Changes to a minibinder against a Flammeovirga mRNA interferase

The target was an mRNA interferase from Flammeovirga, or possibly one domain of it: MKRGEIWLIDFDPSRGKEQKKVRPALIIGSDHLNGLPIRIILPITGTQRITHVAITASQDNGLIKDSFIDTVQIKSFSNERLIKKMGVIDNMTFAKVLAKVSHNLGLN

The starting design was a 90-residue minibinder: DPAFFNFLIFRIAEIIAIMRTKYGDPGALPKFQAILERRRREAGGRLSLDDILDATVEFAERAVAAVEGKDEALRARLAELRRVRAERRS

Predicted complex (target, then binder):
């Protein structure tokens, strides 16, 4: 599981209103963190919001429909929650994601 | 140095994600922003990349302390950030 890959993930609702669900997510953790038991991800949703980055479905990314990457809900999951690789994000969209994350952090 | 800037983004995001998801701290992002803002005020202007690295080390230190040093991933990130800082200062 490498940075830029899109995976189906089993989201755990144990700490909130989220139901136990299988949903796509973007891996943003570095590859050297792959030796650790966790992954850093951004959820992918069907809901458009100003904080989300649009991603067009493609064979390369494996999404079935046009979707949105939630750049605010940065989450950490154990590798055991990652179910199936769907594909890989394109470089242009990934750059937009990083720019939005940087802005949310206050770096820009 | 775009590679170094991206390195900082990833390390900050990783710490936030761990604190939010594993330790139930919804305020991890505002806590980092507060460190940056305080350091901007103290510096009287813009922070350099090395200043942002210093802020990131402080953030990692606070995160490690908040979980009493019991998180391997947080400790590994803090150690890496301190090593990078030492290398850049030499």
């Amino acid at each position: 599981m490498k940075r830029g890959e899109i995976w189906l993930i089993d989201f755990d609702p144990s700490r909130g209103k989220e139901q136990k669900k299988v949903r796509p997510a973007l891996i943003i953790g570095s590859d050297h963190l792959n030796g650790l038991p966790i992954r850093i991800i951004l959820p992918i949703t069907g809901t458009q919001r100003i904080t989300h980055v649009a991603i067009t479905a493609s064979q390369d990314n494996g999404l079935i429909k046009d979707s949105f990457i939630d750049t605010v809900q940065i989450k950490s999951f154990s590798n055991e929650r990652l179910i199936k690789k769907m594909g890989v994000i394109d470089n242009m969209t990934f750059a937009k994601v990083l720019a939005k994350v940087s802005h949310n952090l206050g770096l820009n | 140095d775009p590679a170094f800037f991206n390195f900082l983004i990833f390390r900050i995001a990783e710490i936030i994600a761990i604190m939010r998801t594993k330790y139930g701290d919804p305020g991890a992002l505002p806590k980092f922003q507060a460190i940056l803002e305080r350091r901007r005020r103290e510096a009287g202007g813009r922070l350099s990349l090395d200043d942002i690295l210093d802020a990131t080390v402080e953030f990692a230190e606070r995160a490690v302390a908040a979980v009493e040093g019991k998180d391997e991933a947080l400790r590994a990130r803090l150690a890496e950030l301190r090593r990078v800082r030492a290398e850049r200062r030499s």

All structures and shifts in binding described here were computed, not measured.

Round 1 made the change E14I in the binder's first helix, where the glutamate lay against target I40. Predicted affinity fell sharply, and the starting design remained the parent. The variant could not be placed reliably on the target. Although isoleucine is hydrophobic like its neighbour, its shorter, branched shape may have fitted poorly.

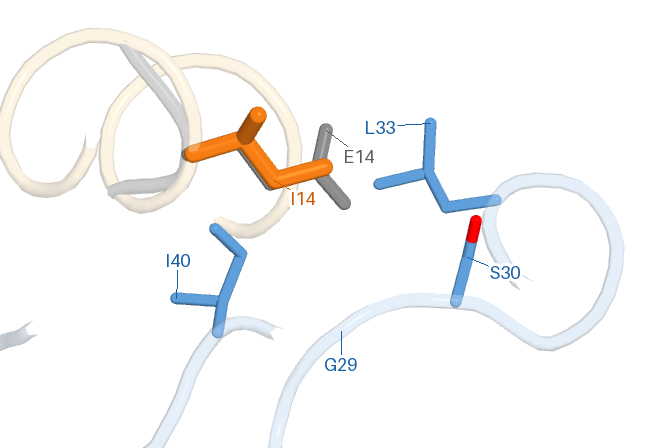
E14I overlaid on the parent's pose near target G29, S30, L33 and I40, with the old side chain gray, the new one orange and the target's residues blue. Each close-up shows one of several predicted models, with close polar atoms joined by dashes; the text follows the consensus of the predictions, so the two can differ.

Round 2 tried T21S further along that helix, where threonine touched target S76 and hydrogen-bonded to its backbone. The variant ranked higher and became the parent. Serine kept both interactions, so the contacts did not explain the gain; perhaps losing a methyl group eased the fit.

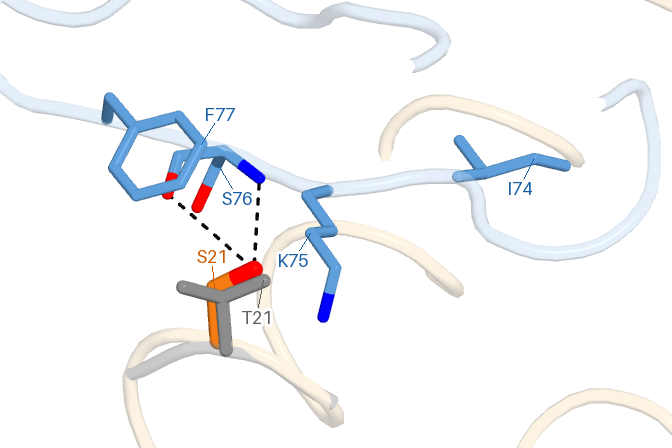
T21S beside target I74, K75, S76 and F77.

Round 3 combined F5W+R11L+I52Q+R77V. In the first helix, F5 touched target S102 and L107, and R11 lay near the like charge of target R3. I52 in the third helix met target L107, and R77 in the fourth met target L33. Predicted affinity was essentially unchanged, and the parent stayed. W5 contacted target L107 and N108, L11 reached target L33, Q52 hydrogen-bonded to the backbone of target N108, and V77 had no lasting partner. Gains and losses may have cancelled.

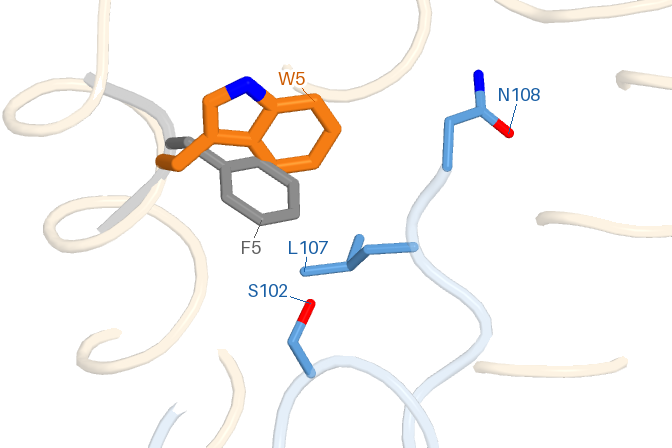
F5W beside target S102, L107 and N108.

Round 4 introduced Q33Y in the second helix, where glutamine hydrogen-bonded to the backbone of target N104. The change was predicted to destabilize the complex greatly and was dropped. No dependable binding geometry emerged, possibly because a rigid ring could not reproduce the amide's bond.

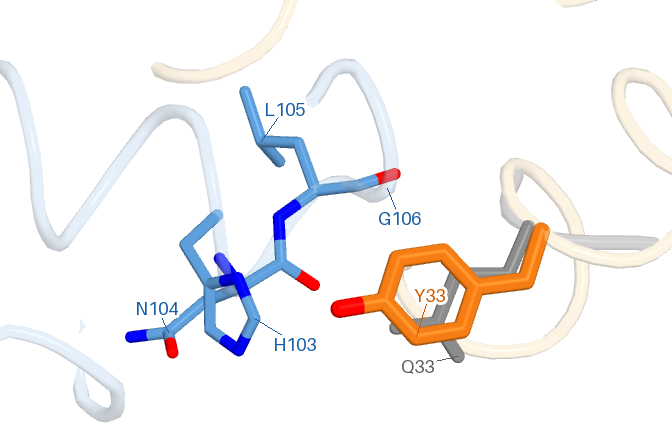
Q33Y overlaid on the parent's pose near target H103, N104, L105 and G106.

Round 5 made K22Q in the first helix, where lysine only grazed target S76. This was predicted to strengthen binding and was carried forward. Q22 hydrogen-bonded to target S76, and binder R20 gained a bond to the backbone of target I74. The neutral amide probably made a better partner for the serine on this target strand.

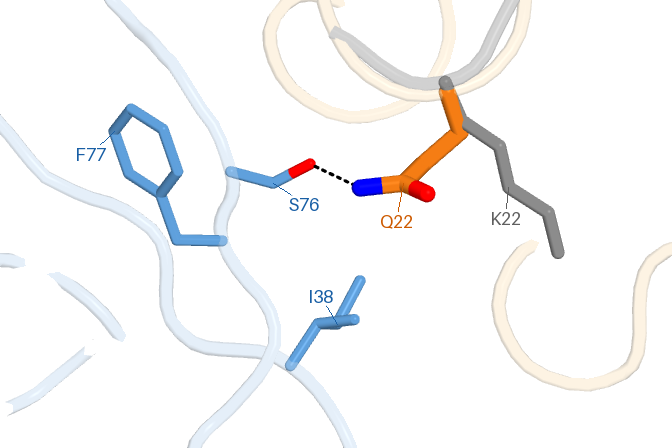
K22Q beside target I38, S76 and F77.

Round 6 applied F5V+A13T+E14M+A17F to the first helix. F5 touched target S102 and L107, A13 target I74, and E14 target I40, while A17 nestled against target I40, I74, K75 and S76. The variant ranked far lower and was discarded. It had no trustworthy pose. Crowding at the two alanine sites was plausible, but no single change could be blamed.

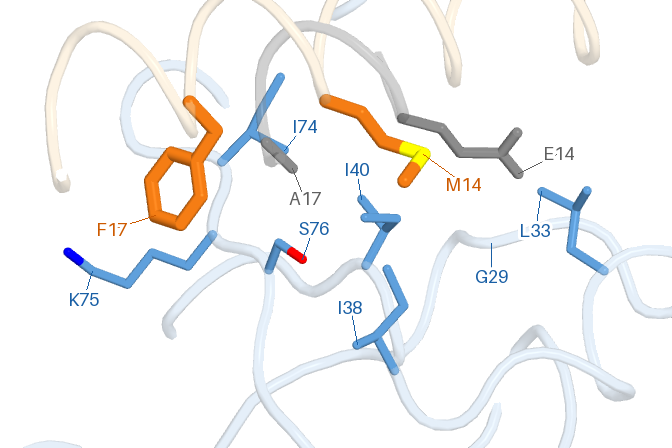
A17F and E14M among target G29, L33, I38, I40, I74, K75 and S76.

Round 7 tested I9T, at a first-helix position resting on target V101 and S102. Predicted affinity fell steeply, so isoleucine stayed. The model found no convincing arrangement of the two chains. A smaller, more polar residue may have given up needed hydrophobic contact with this target helix.

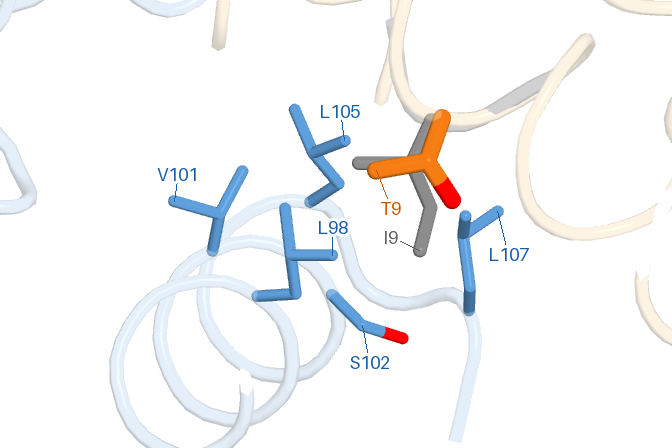
I9T overlaid on the parent's pose near target L98, V101, S102, L105 and L107.

Round 8 brought together F5L+F10I+R20N+I52M. F5 and I52 both touched target L107, F10 lay against target R3, F94 and L98, and R20 hydrogen-bonded to the backbone of target V72 and I74. The variant was inferior by the score and was not kept. M52 held its contact and binder N6 reached target L98, but I10 retained only target R3, while L5 and N20 merely brushed the surface. Thinner contact at several sites probably added up.

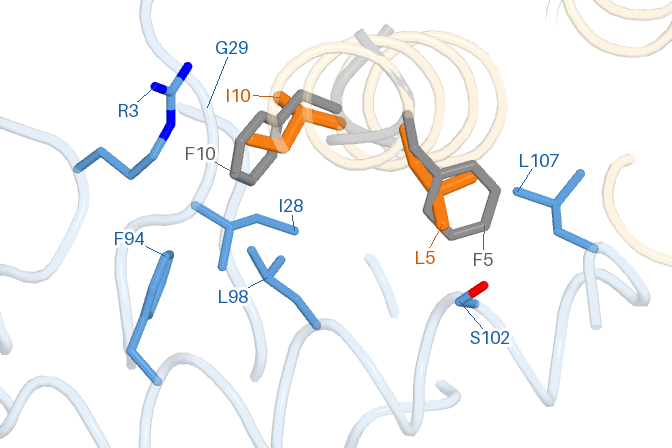
F10I and F5L near target R3, F94, L98, S102 and L107.

Round 9 made A17Y, replacing the alanine set among target I40, I74, K75 and S76. It was predicted to weaken binding severely and was rejected. No reliable pose remained, suggesting that a site suited to a methyl group had no room for a ring.

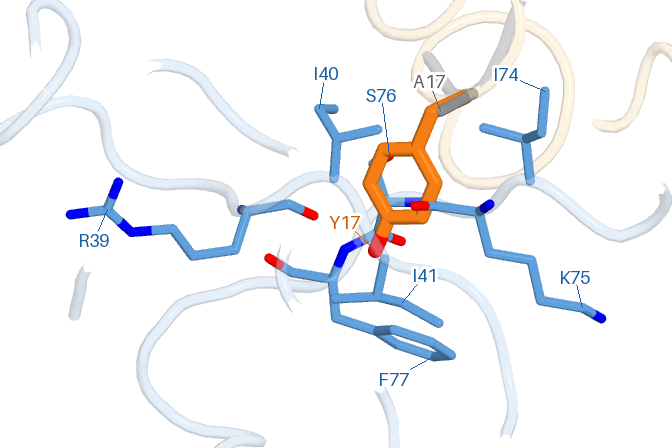
A17Y overlaid on the parent's pose near target I40, I74, K75 and S76.

Round 10 paired F10I+E14M. F10 contacted target R3, F94 and L98, and E14 contacted target I40. The pair was predicted to stabilize the complex and entered the parent. I10 touched target R3, M14 spanned target D31 and I40, and binder N6 gained target L98. Binder I12 lost target L107, and binder A17 lost a backbone bond to target S76. Flexible, unbranched methionine may have fitted where isoleucine had not, though neither change was tested alone.

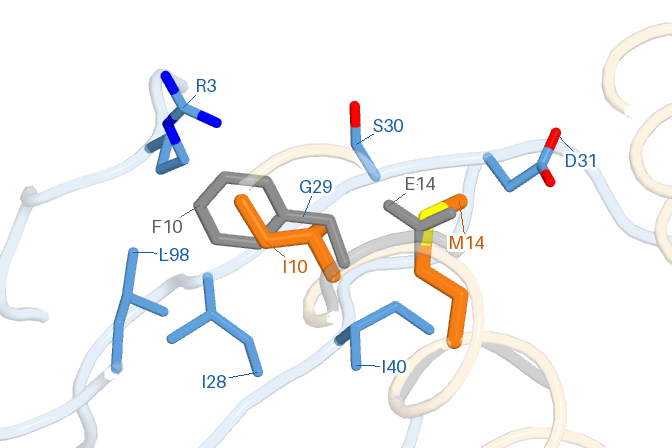
F10I and E14M near target R3, G29, S30, D31, I40 and L98.

Round 11 tried Q33M+R40L in the second helix, whose old side chains hydrogen-bonded to the backbone of target N104 and G106, respectively. The variant ranked far below the parent and was set aside. It could not be positioned with confidence, probably because neither hydrophobic replacement could supply those bonds.

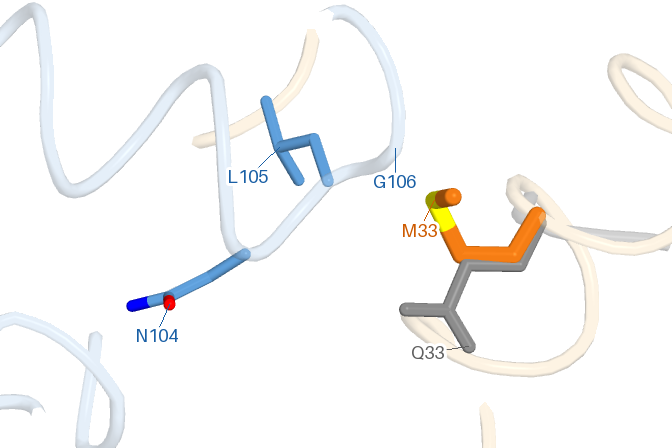
Q33M overlaid on the parent's pose near target N104, L105 and G106.

Round 12 combined F5W+A17Q. F5 met target S102 and L107, and A17 met target I40, I74, K75 and S76. A large fall in predicted affinity left the parent in place. The binding geometry was unresolved. Since W5 had been tolerated in round 3, albeit with other changes, the longer side chain at position 17 was the likelier cause.

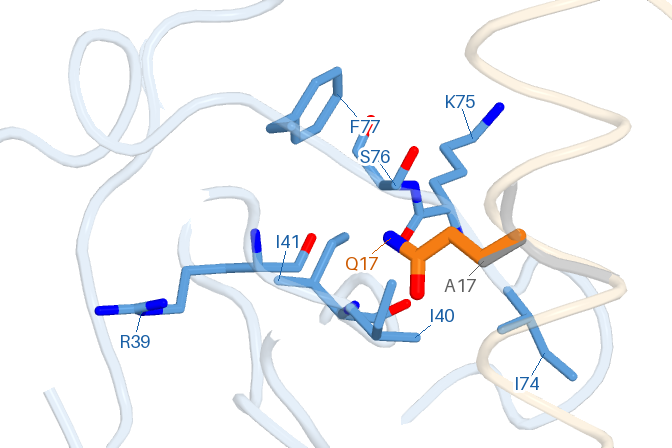
A17Q overlaid on the parent's pose near target I40, I74, K75 and S76.

Round 13 repeated I9T on the current parent, where I9 still touched target V101 and S102. It was far inferior by the score and was not retained. Threonine kept both neighbours, but binder M14 lost target D31 and binder F32 lost target L105. The smaller residue may have shifted how the binder sat.

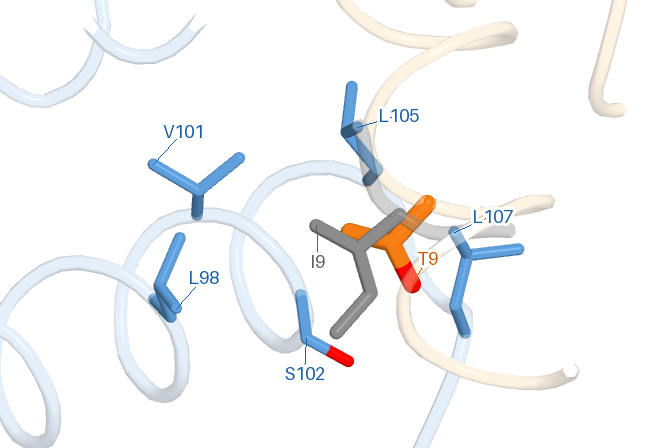
I9T beside target L98, V101, S102, L105 and L107.

Round 14 made Q33V, replacing the glutamine bonded to the backbone of target N104. This was predicted to weaken binding greatly, and glutamine stayed. As with tyrosine and methionine here, no credible pose was found, which pointed to a need for the amide's reach and hydrogen bond.

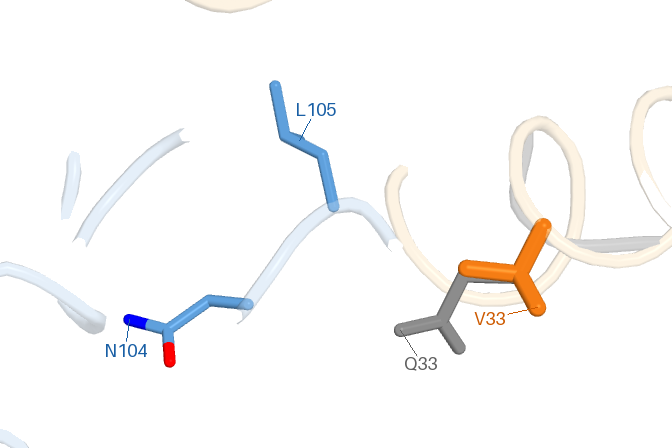
Q33V overlaid on the parent's pose near target N104 and L105.

Round 15 introduced A13Y+R20H+F32I+L36T. A13 touched target I74, and R20 bonded to the backbone of target V72. In the second helix, F32 met target L105 and L107, and L36 met target G106 and L107. The variant ranked far lower and was discarded. Y13 nevertheless touched target I28, L42, I74, V101 and L105 and hydrogen-bonded to target T71 and N104, while H20 and T36 bonded to the target backbone. However, I32 scarcely reached target L105, and binder A17, I18 and L29 lost contacts. The tyrosine may have gained its neighbours at the expense of the surrounding fit, but its effect was not isolated.

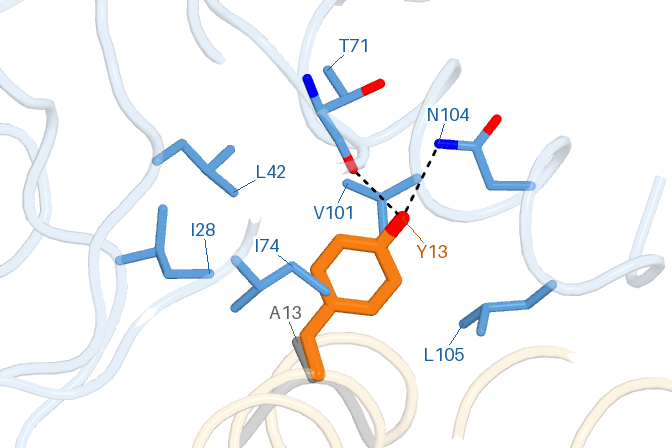
A13Y among target I28, L42, T71, I74, V101, N104 and L105.

Round 16 paired I9T+M14E. I9 rested on target V101 and S102, and M14 on target D31 and I40. The variant ranked about level with the parent, which was kept. T9 held the same neighbours, while E14 touched target G29 and I40 and hydrogen-bonded to the backbone of target S30. Contacts elsewhere were both gained and lost. Set against round 13, restoring glutamate offset the predicted cost of threonine, plausibly through that new bond.

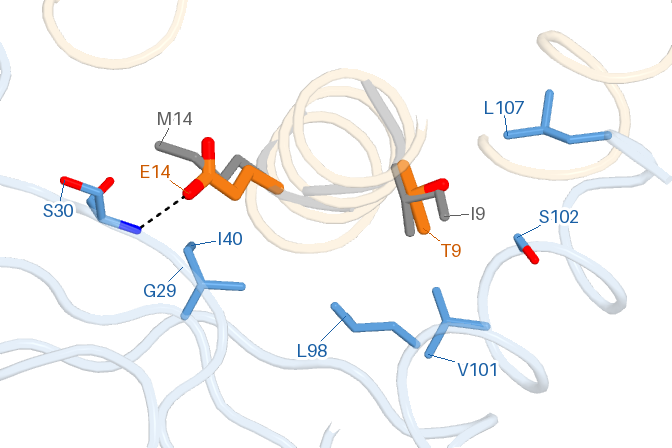
I9T and M14E near target G29, S30, I40, V101 and S102.

Round 17 tested I9Q+A73K. I9 touched target V101 and S102; A73, in the fourth helix, touched target D31 and shared a backbone hydrogen bond with target H32. The pair was predicted to destabilize the complex severely and was dropped. There was no dependable pose to inspect, but either long, polar side chain could have disrupted a close fit.

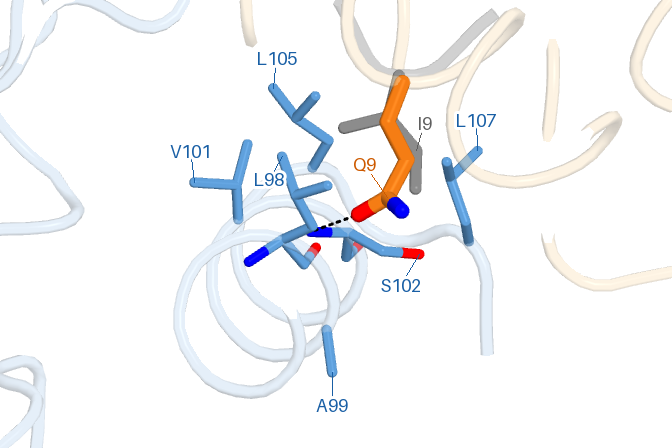
I9Q near target L98, V101, S102 and L105.

Round 18 combined I9T+R11L+M14E+R20H. I9 met target V101 and S102, M14 met target D31 and I40, R11 had no persistent contact, and R20 bonded to the backbone of target V72. Predicted affinity rose, and the variant became the parent. T9 kept its neighbours, and E14 hydrogen-bonded to both the backbone and side chain of target S30. L11 only skimmed target S30, as H20 did target Q73 and I74. Among other shifts, binder I10 gained target G29 and binder Q22 bonded to the backbone of target S76. Only R11L+R20H separated this variant from round 16, so that pair made the difference, perhaps by reducing positive charge or letting the helix settle.

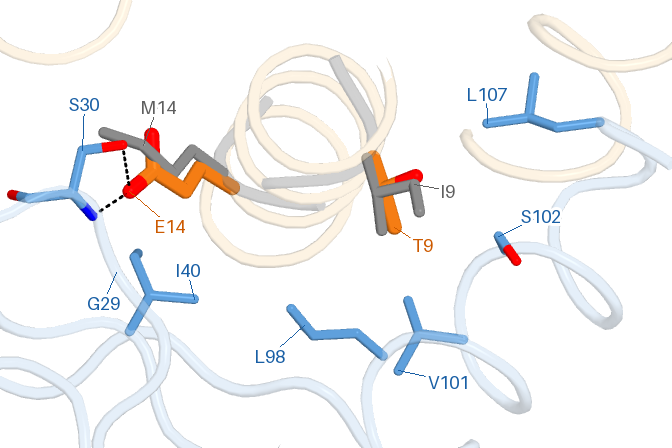
I9T and M14E beside target G29, S30, I40, L98, V101 and S102.

Round 19 made I10V, shortening a side chain that touched target R3, G29 and L98. Predicted affinity held about steady, and the parent was retained. V10 kept only target G29, and binder E14 lost its bond to the side chain of target S30, suggesting that the lost contacts contributed little.

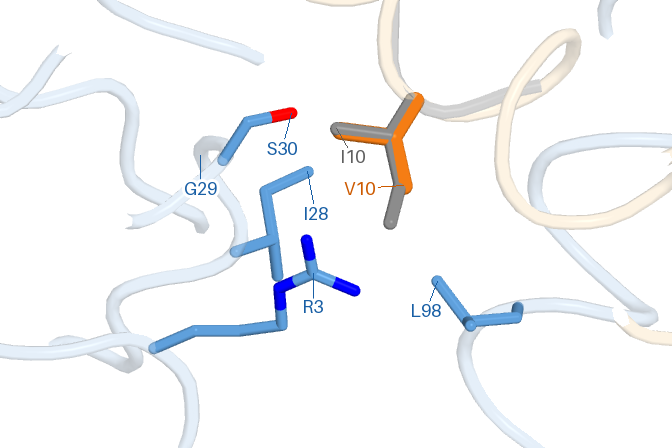
I10V beside target R3, I28, G29, S30 and L98.

The best design came from round 18 and ranked far higher than the start. It carried I9T+F10I+R11L+R20H+T21S+K22Q, with position 14 back at glutamate: DPAFFNFLTILIAEIIAIMHSQYGDPGALPKFQAILERRRREAGGRLSLDDILDATVEFAERAVAAVEGKDEALRARLAELRRVRAERRS

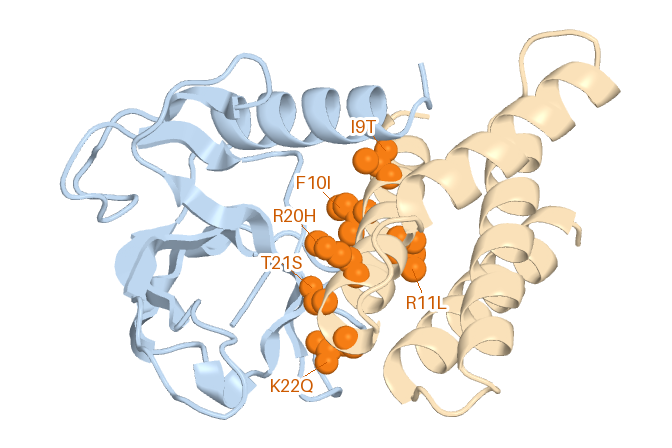
The whole final complex, with the target pale blue, the binder pale orange and the side chains that differ from the start as orange spheres.

The predictions favored a binder whose first helix lay close against the target's strands. That meant alanine at binder positions 13 and 17, near target I74 and I40, and neutral hydrogen-bonding residues, serine at 21 and glutamine at 22, facing target S76. Binder position 14 suited a long side chain unbranched near the backbone: methionine served alongside I9 and I10, whereas T9 was tolerated only with glutamate bonded to target S30. Position 10 accepted isoleucine or valine, and the arginines at 11 and 20 were better replaced together in the final setting.

Around target L105 and L107, the predictions favored hydrophobic cover from binder F5, I12, L29, F32 and L36, with binder Q33 and R40 hydrogen-bonding to the nearby target backbone, although of those two only Q33 was tested alone. They argued against enlarging the alanines, most clearly at 17, against isoleucine at 14, and against replacing Q33. An intact overall fit appeared to matter more than extra contacts from one large side chain.